The surface covered by this nanobody is a mostly helical face of a hemerythrin-like domain-containing protein from Rhodospirillales. Aromatic and aliphatic side chains share the patch with charged ones, and a stretch of loop near the target's N-terminus lies at its edge.

The target sequence: MTHLSRHSYSSSYSSAGRRVADWSPSEHSVGLDPLDHDHNLIFIALGTLENELKFLRRGPTLHKTVKFLSHLTERHFAREEHLMERLSYPKAREHREQHGLLTAWMEAVLPSLGEMRRPSYDDAVVAYLADWWSLHNERHDKHYGQFALERPHETGNILKLMEYSSAA

The starting nanobody: QVQLVESGGALVQPGGSLRLSCAASGFTSPIHYVRWYRQAPGKEREWVAGMLVREGYTSYEDSVKGRFTISRDDARNTVYLQMNSLKPEDTAVYYCNVLSPGEYWGQGTQVTVSS

Here is the predicted structure of the unmutated complex.
Amino acid sequence: MTHLSRHSYSSSYSSAGRRVADWSPSEHSVGLDPLDHDHNLIFIALGTLENELKFLRRGPTLHKTVKFLSHLTERHFAREEHLMERLSYPKAREHREQHGLLTAWMEAVLPSLGEMRRPSYDDAVVAYLADWWSLHNERHDKHYGQFALERPHETGNILKLMEYSSAA
Amino acid sequence: QVQLVESGGALVQPGGSLRLSCAASGFTSPIHYVRWYRQAPGKEREWVAGMLVREGYTSYEDSVKGRFTISRDDARNTVYLQMNSLKPEDTAVYYCNVLSPGEYWGQGTQVTVSS
């Protein structure tokens, strides 16, 4: 049996009970379909990343997944921030600060992901992102969702523009 | 330099409680994520609990949920694992793991739950 306390890089790595959760409407919905779709894609990308690292799949496939996750995150944050600004959401500044902190961290950490065989480190990075997204969704995104749903006409117009931009 | 020191491991009877400590020193960057792992004899090391340090968000492996609580004391730069209702299957070496943005491990502390 191989164990991690001896800095083994064996593929027999166990993180029993720790998996990136699937996005689900009952647990994660913010009530706004285009943003729910963004969150779903982010959770899918995190799960894909976890699987690629767990099965030691490196190189071009891992690089594509990292770039996809980064792109999804940045586009999603811009869309959320646009919504919050258009609605004059009272906690928009606090929300943007949380986005900025994650973006800076991802820029510092993700380029080196999988670069050297460090399964413990790679697992820590994915676990952090999974917990961060769970917390952010629970404590921050659902609050702007409720605020937006109280303003259905203005919100509907903003969301239509988001869907039009995505179709282009 | 960077050091993580676990303490608090002991021999305890089933149903008992222990509090493990992970004291961090020498870090020049913020600690982002703390996790507790454990490794029983003949088994692989397994994740037990995690904490987003600044946000205070905690998560737990199913078999310890409701019995174990991870917490932090900012004044002492120390993270704790409170373990209640201990069972023989909780017997293991417990390890602290920190992400900032490098990864660091402590040397572990032995917890033994036996009559």
């Amino acid at each position: 049996m191989t164990h991690l306390s001896r800095h083994s890089y064996s593929s027999s790595y166990s993180s029993a009970g720790r998996r990136v959760a699937d996005w689900s409407p009952s647990e994660h919905s913010v009530g706004l379909d285009p943003l729910d779709h963004d969150h779903n894609l982010i959770f899918i990308a995190l799960g894909t990343l976890e699987n690629e690292l767990k099965f030691l799949r490196r190189g071009p496939t891992l690089h594509k997944t990292v770039k996809f996750l980064s792109h999804l995150t940045e586009r999603h944050f811009a869309r959320e921030e646009h919504l919050m600004e258009r609605l004059s959401y009272p906690k928009a500044r606090e929300h943007r600060e949380q986005h900025g902190l994650l973006t800076a961290w991802m820029e510092a950490v993700l380029p080196s992901l999988g670069e050297m065989r460090r399964p413990s480190y790679d697992d820590a990075v994915v676990a952090y992102l999974a917990d961060w997204w769970s917390l952010h969704n629970e404590r921050h995104d659902k609050h702007y969702g409720q605020f937006a749903l109280e303003r259905p006409h203005e919100t509907g117009n903003i969301l239509k523009l988001m869907e039009y931009s995505s179709a282009a | 330099q960077v050091q993580l020191v676990e303490s608090g491991g002991a021999l305890v009877q089933p149903g008992g409680s222990l509090r493990l400590s992970c004291a961090a020193s020498g870090f020049t960057s913020p600690i982002h994520y703390v996790r507790w792992y454990r490794q029983a004899p003949g088994k692989e090391r397994e994740w037990v609990a995690g904490m987003l340090v600044r946000e205070g968000y905690t998560s737990y492996e199913d078999s310890v949920k409701g019995r174990f609580t991870i917490s932090r004391d900012d004044a002492r730069n120390t993270v704790y694992l409170q373990m209640n209702s201990l069972k023989p299957e909780d017997t293991a070496v417990y390890y602290c793991n920190v992400l900032s943005p490098g990864e660091y491990w402590g040397q572990g502390t032995q917890v033994t739950v036996s009559s």

All structures and binding effects described here are computed, and none has been measured. Residues are numbered sequentially along each chain, with no antibody numbering scheme. Each candidate carries one substitution and is compared with the parent sequence, meaning the best design up to that point.

What does Arg35→Ser do in the binder's CDR1?

Result: The candidate is predicted to bind more weakly, and the parent sequence stays. Arg35 forms a salt bridge with the target's Asp123 and rests against Ala124. Serine makes no consistent contact, and the nanobody adopts a different pose. A short, neutral side chain probably cannot replace the reach and charge of arginine.

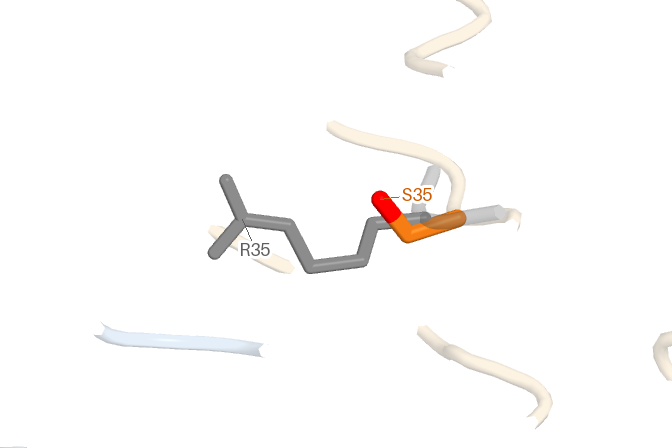
Arg35→Ser with the old binder laid onto the new pose and no target residue near enough to draw; close-ups show the old side chain in gray, the new in orange and target residues in blue. Each close-up shows one of several predicted models, with close polar atoms joined by dashes; a bond that most other predictions lack is treated as absent in the text.

How does Leu52→Phe fare in CDR2?

Result: The calculation strongly disfavors it. Leu52 nestles against the target's Tyr128, Asp131 and Leu135, whereas the phenylalanine version yields no reliable model of the complex. Both residues are hydrophobic, so the larger, rigid ring may be the difficulty.

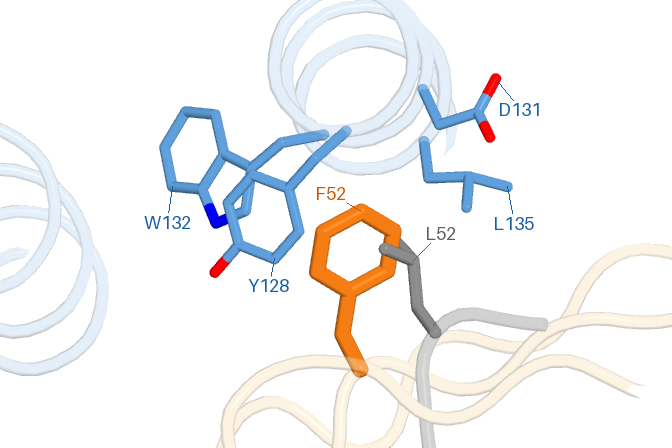
Leu52→Phe beside the target's Tyr128, Asp131, Trp132 and Leu135.

What about Tyr57→Glu, also in CDR2?

Result: This candidate is predicted to bind more tightly, and it becomes the parent sequence. Tyr57 lies against the target's Asp131 and Leu135. Glutamate still touches Leu135, but also forms a salt bridge with Arg139 and a hydrogen bond to His140. Pairing an acid with this basic spot is a plausible source of the gain.

The pose shifts too. The binder's Leu52 now meets the target's Trp132, and its Glu55 leaves Leu135 to hydrogen-bond with Tyr128 and Trp132. A hydrogen bond from the binder's Trp105 to the target's Ser120 is lost.

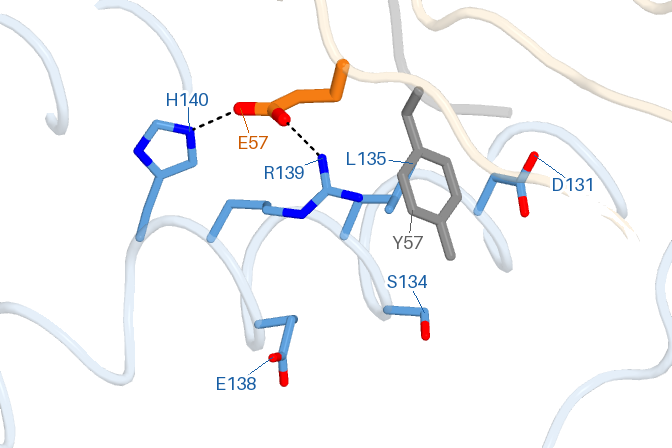
Tyr57→Glu with the target's Asp131, Ser134, Leu135, Glu138, Arg139 and His140.

What happens with Gly50→Ser in the same loop?

Result: The calculation favors it, so Ser50 joins Glu57 in the parent sequence. Glycine has no steady contact here, and serine only grazes the target's Asp131, which hardly explains the gain.

The benefit may come from the accompanying shift in pose. The binder's Arg35 regains its salt bridge with Asp123, and the backbone of its Pro101 hydrogen-bonds to the target's Tyr121. In exchange, the binder's Trp47 leaves Gly17, while Glu55 loses its hydrogen bond to Tyr128 and its packing against Trp132.

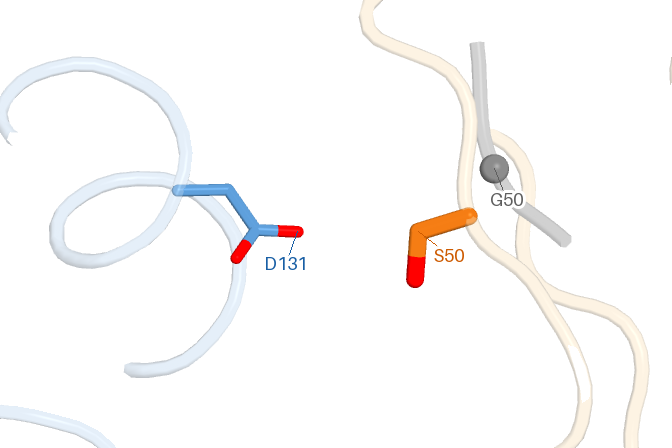
Gly50→Ser next to the target's Asp131.

In CDR3, what is the effect of Gly102→Trp?

Result: Predicted binding is much weaker, and glycine stays. Gly102 only brushes the target's Tyr121, while tryptophan packs against it. But the pose moves, the binder's Arg35 loses its salt bridge, and its Leu99 comes away from the target's Trp105 and Tyr128. The bulky ring seems to make its own contact at the expense of more valuable ones.

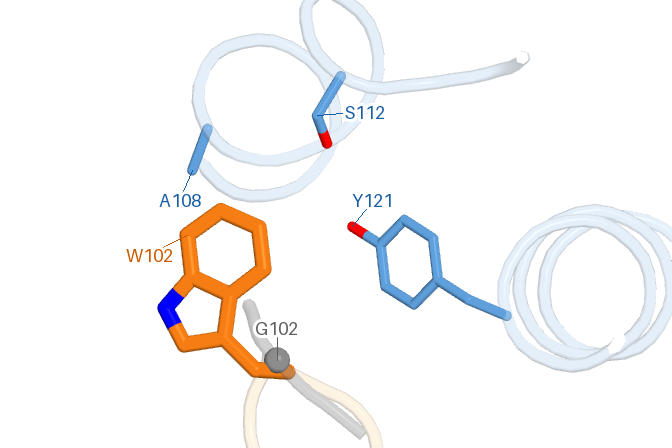
Gly102→Trp with the target's Ala108, Ser112 and Tyr121.

And Pro101→Arg, one position earlier?

Result: The candidate is heavily disfavored by the calculation. Pro101 makes a backbone hydrogen bond to the target's Tyr121, and with arginine no dependable pose emerges. Proline restricts the backbone and may hold CDR3 in a suitable shape, while arginine brings flexibility and charge to a largely nonpolar area.

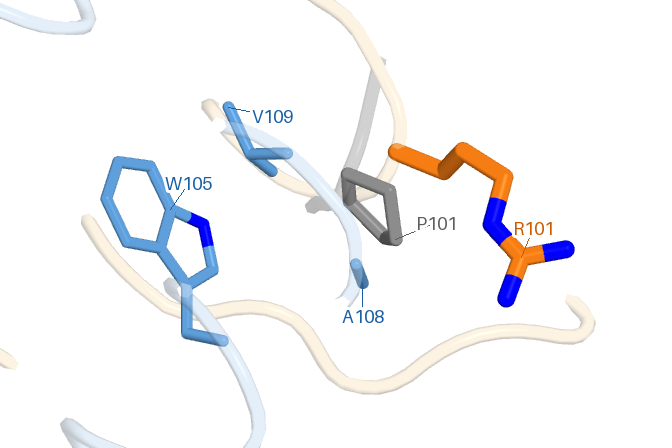
Pro101→Arg laid onto the parent's pose, near the target's Trp105, Ala108 and Val109.

Back in CDR2, how does Leu52→Trp compare with the parent sequence?

Result: It is predicted to bind far more weakly. Leu52 now sits among the target's Tyr128, Asp131, Trp132 and Leu135, and the tryptophan version cannot be placed with confidence. As with phenylalanine, the likely problem is an aromatic ring in a space that suits leucine.

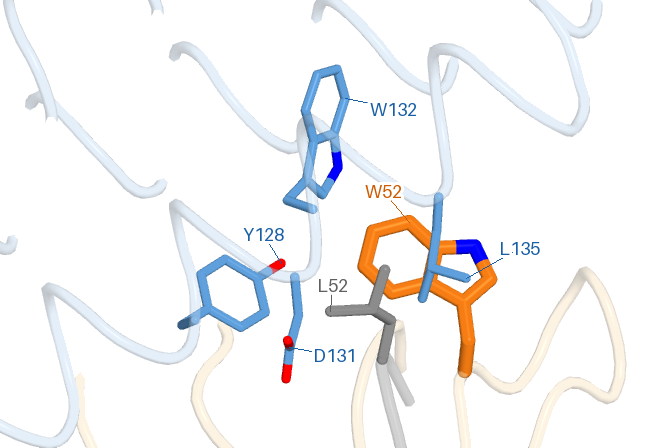
Leu52→Trp among the target's Tyr128, Asp131, Trp132 and Leu135.

What does His32→Lys do in CDR1?

Result: The calculation comes out strongly against it. His32 rests on the target's Trp105 and Tyr128, but the lysine candidate has no trustworthy pose. A flat ring can lie against aromatic neighbours in a way that a flexible, charged chain may struggle to copy.

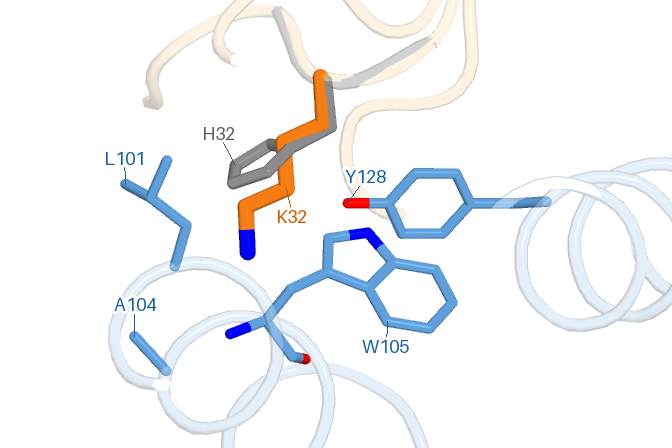
His32→Lys laid onto the parent's pose, with the target's Leu101, Ala104, Trp105 and Tyr128.

How does Ser100→Lys fare in CDR3?

Result: Much weaker binding is predicted, so serine remains. The backbone of Ser100 hydrogen-bonds to the target's Trp105, whereas Lys100 makes only glancing contact with that residue. Lysine has the same backbone atoms, which suggests that its long side chain disturbs how the loop sits.

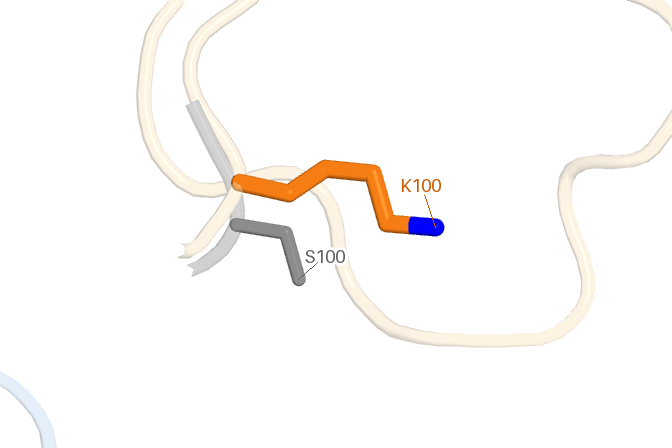
Ser100→Lys, with no target residue close enough to be drawn.

What about His32→Leu?

Result: This substitution is also strongly disfavored. Leucine touches the target's Trp105 and Tyr128 just as histidine does, so the contacts do not explain the loss. Together with the lysine candidate, it suggests that the flat shape or polar nitrogens of the histidine ring matter.

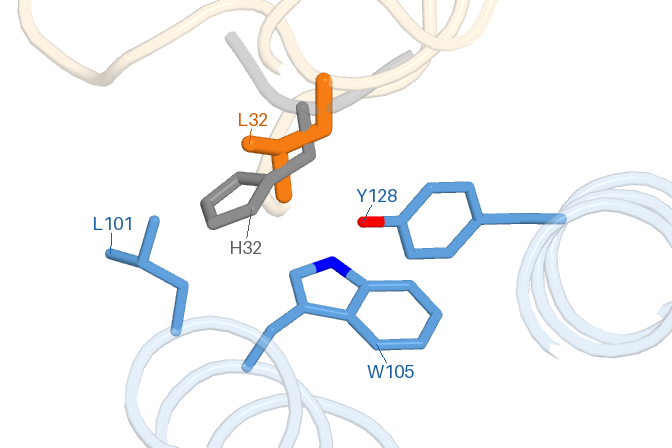
His32→Leu beside the target's Leu101, Trp105 and Tyr128.

What follows from Ser50→Asp in CDR2?

Result: The candidate is expected to bind far more weakly, and Ser50 is kept. Serine sits just within reach of the target's Asp131. With aspartate, the nanobody takes a different pose in which Asp50 forms a salt bridge with the target's Lys64. Repulsion from Asp131 may discourage the original arrangement, and the new salt bridge belongs to a less favored one.

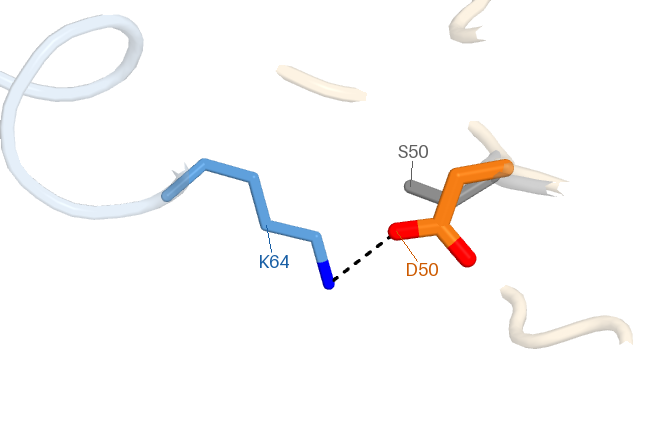
Ser50→Asp with the target's Lys64, the old binder laid onto the new pose.

How does the calculation treat Tyr33→Leu in CDR1?

Result: It disfavors the change by a wide margin. Tyr33 packs against the target's Ala127, Tyr128 and Asp131, and hydrogen-bonds to Asp131 and the backbone of Ala127. Leucine leaves the pose uncertain. It has neither the broad ring nor the hydroxyl, and either could be important.

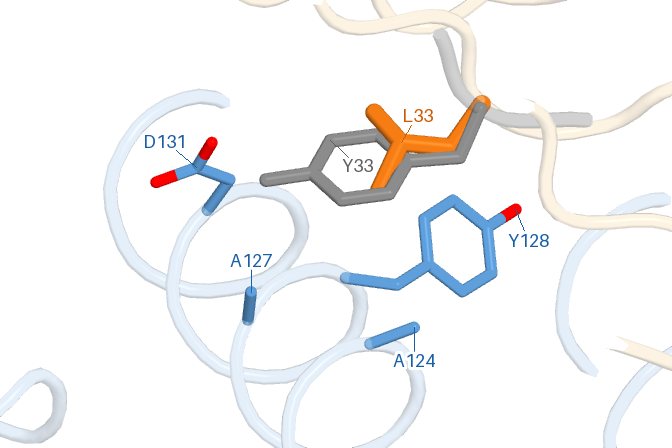
Tyr33→Leu laid onto the parent's pose, with the target's Ala124, Ala127, Tyr128 and Asp131.

What does Gly102→Leu do in CDR3?

Result: It is predicted to bind more weakly, though the penalty is smaller than for tryptophan. Leucine skims the target's Tyr121, as glycine does, and also Arg118. Elsewhere, the binder's Ser50 gains a hydrogen bond to Asp131 and its Ser59 meets Leu135. These additions do not account for a loss; the loop may simply need glycine's small size or backbone freedom.

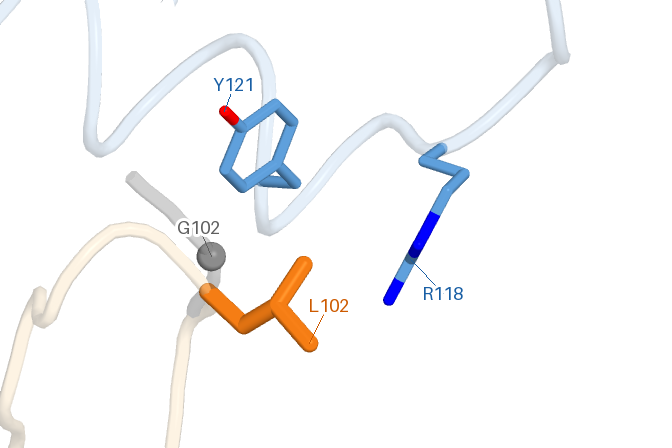
Gly102→Leu near the target's Arg118 and Tyr121.

And Arg54→Ala, in CDR2?

Result: Tighter binding is predicted, and Ala54 enters the parent sequence alongside Ser50 and Glu57. Arg54 leans on the target's Leu101, which alanine scarcely reaches. The pose adjusts, and the binder's His32 gains a hydrogen bond to the target's Tyr128. Removing a long, charged side chain from beside a hydrophobic residue may let the nanobody settle more comfortably.

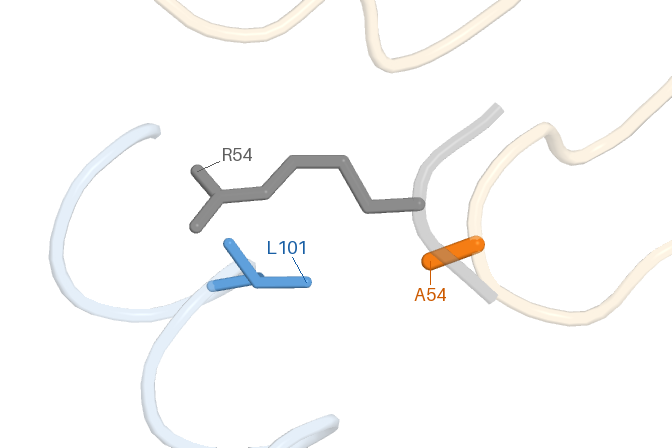
Arg54→Ala beside the target's Leu101.

How does Leu52→Phe fare on this updated parent sequence?

Result: Once again the calculation strongly disfavors it. This time there is a pose to inspect, somewhat shifted, with phenylalanine touching the same target residues as leucine: Tyr128, Asp131, Trp132 and Leu135.

The binder's Glu55 trades its hydrogen bond to Trp132 for a salt bridge with Arg139 and a hydrogen bond to His140. The binder's Trp105 loses a hydrogen bond to Ser120 that the parent has, and its Arg35 moves away from the target's like-charged Arg19. This mixed picture gives no clear cause, but all the aromatic trials at position 52 point to a poor fit.

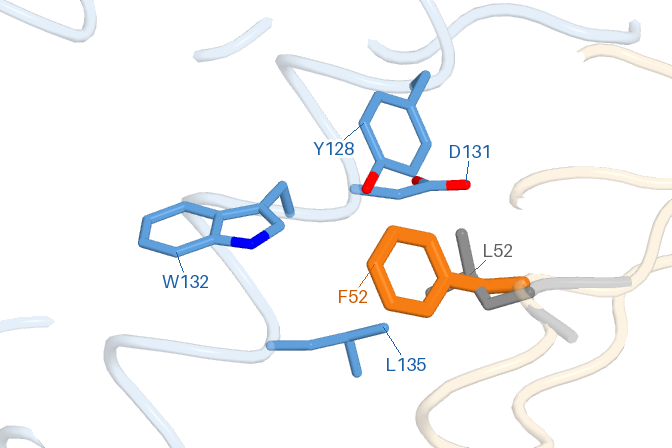
Leu52→Phe with the target's Tyr128, Asp131, Trp132 and Leu135, the old binder laid onto the new pose.

What is the effect of Leu99→Asp in CDR3?

Result: Predicted binding falls sharply. Leu99 sits among the target's Trp105, Tyr121, Ala124 and Tyr128, and aspartate produces no convincing pose. Burying a carboxylate in such a hydrophobic site would strip it of water with little in return, a likely reason for the loss.

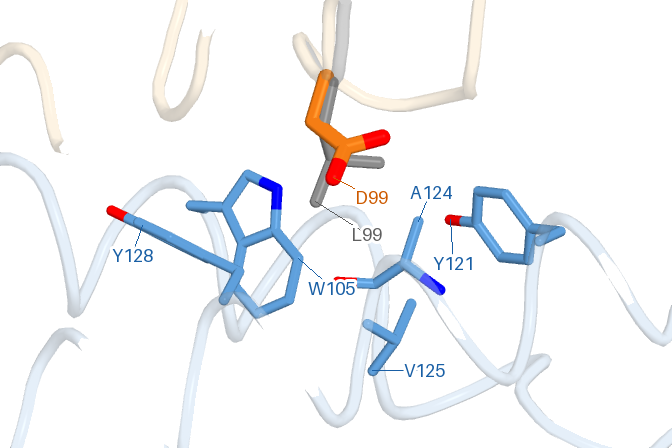
Leu99→Asp laid onto the parent's pose, with the target's Trp105, Tyr121, Ala124, Val125 and Tyr128.

What about Leu99→Ile?

Result: This candidate is also predicted to bind much more weakly, so leucine stays. Isoleucine still meets the target's Trp105 and Ala124 but no longer packs against Tyr121 or Tyr128. The pose shifts, and the binder's His32 loses its hydrogen bond to Tyr128. Isoleucine branches closer to the backbone than leucine, so the site appears to select for shape as well as hydrophobicity.

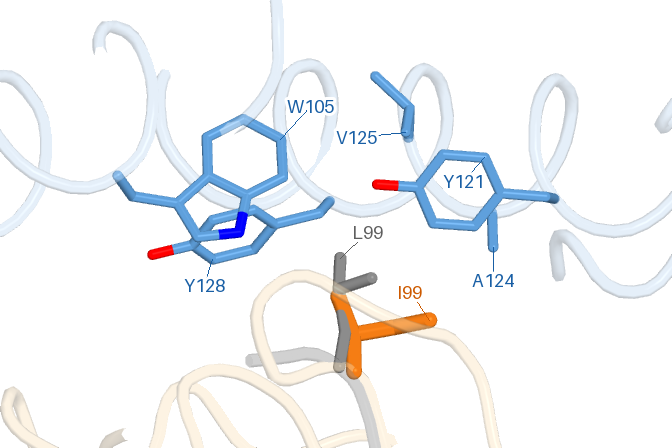
Leu99→Ile among the target's Trp105, Tyr121, Ala124, Val125 and Tyr128.

The best design overall carries Gly50→Ser + Arg54→Ala + Tyr57→Glu, all in CDR2. It is predicted to bind much more tightly than the starting nanobody, and its interface is modelled with confidence.

Its sequence: QVQLVESGGALVQPGGSLRLSCAASGFTSPIHYVRWYRQAPGKEREWVASMLVAEGETSYEDSVKGRFTISRDDARNTVYLQMNSLKPEDTAVYYCNVLSPGEYWGQGTQVTVSS

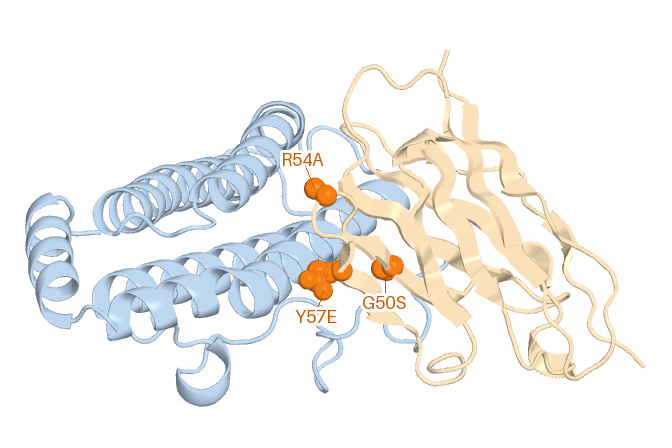
The whole final complex, with the target in pale blue, the binder in pale orange and side chains that differ from the start as orange spheres.

For this target, the predictions favor a close fit around its Trp105, Tyr128 and Trp132. On the binder, that means leucine at positions 52 and 99, histidine at 32, and tyrosine at 33, whose hydroxyl can reach the target's Asp131. Even the hydrophobic replacements tried at these positions are strongly disfavored.

Around that core, the calculation favors complementary charges: the binder's Arg35 opposite Asp123, and its Glu57 opposite Arg139. The binder's Glu55 and Glu103 add hydrogen bonds to the target's Trp132 and Ser120, respectively, though neither was varied. Small residues do best among those tried at positions 50 and 54, with serine near the target's Asp131 and alanine near its Leu101. In CDR3, the compact run of Ser100, Pro101 and Gly102 is preferred.

The changes to avoid, according to these predictions, are aromatic rings at binder position 52, acids at 50 or 99, lysine at 32, and long or bulky side chains from 100 to 102. A new contact is no guarantee of a better prediction, particularly when it displaces the contacts around it.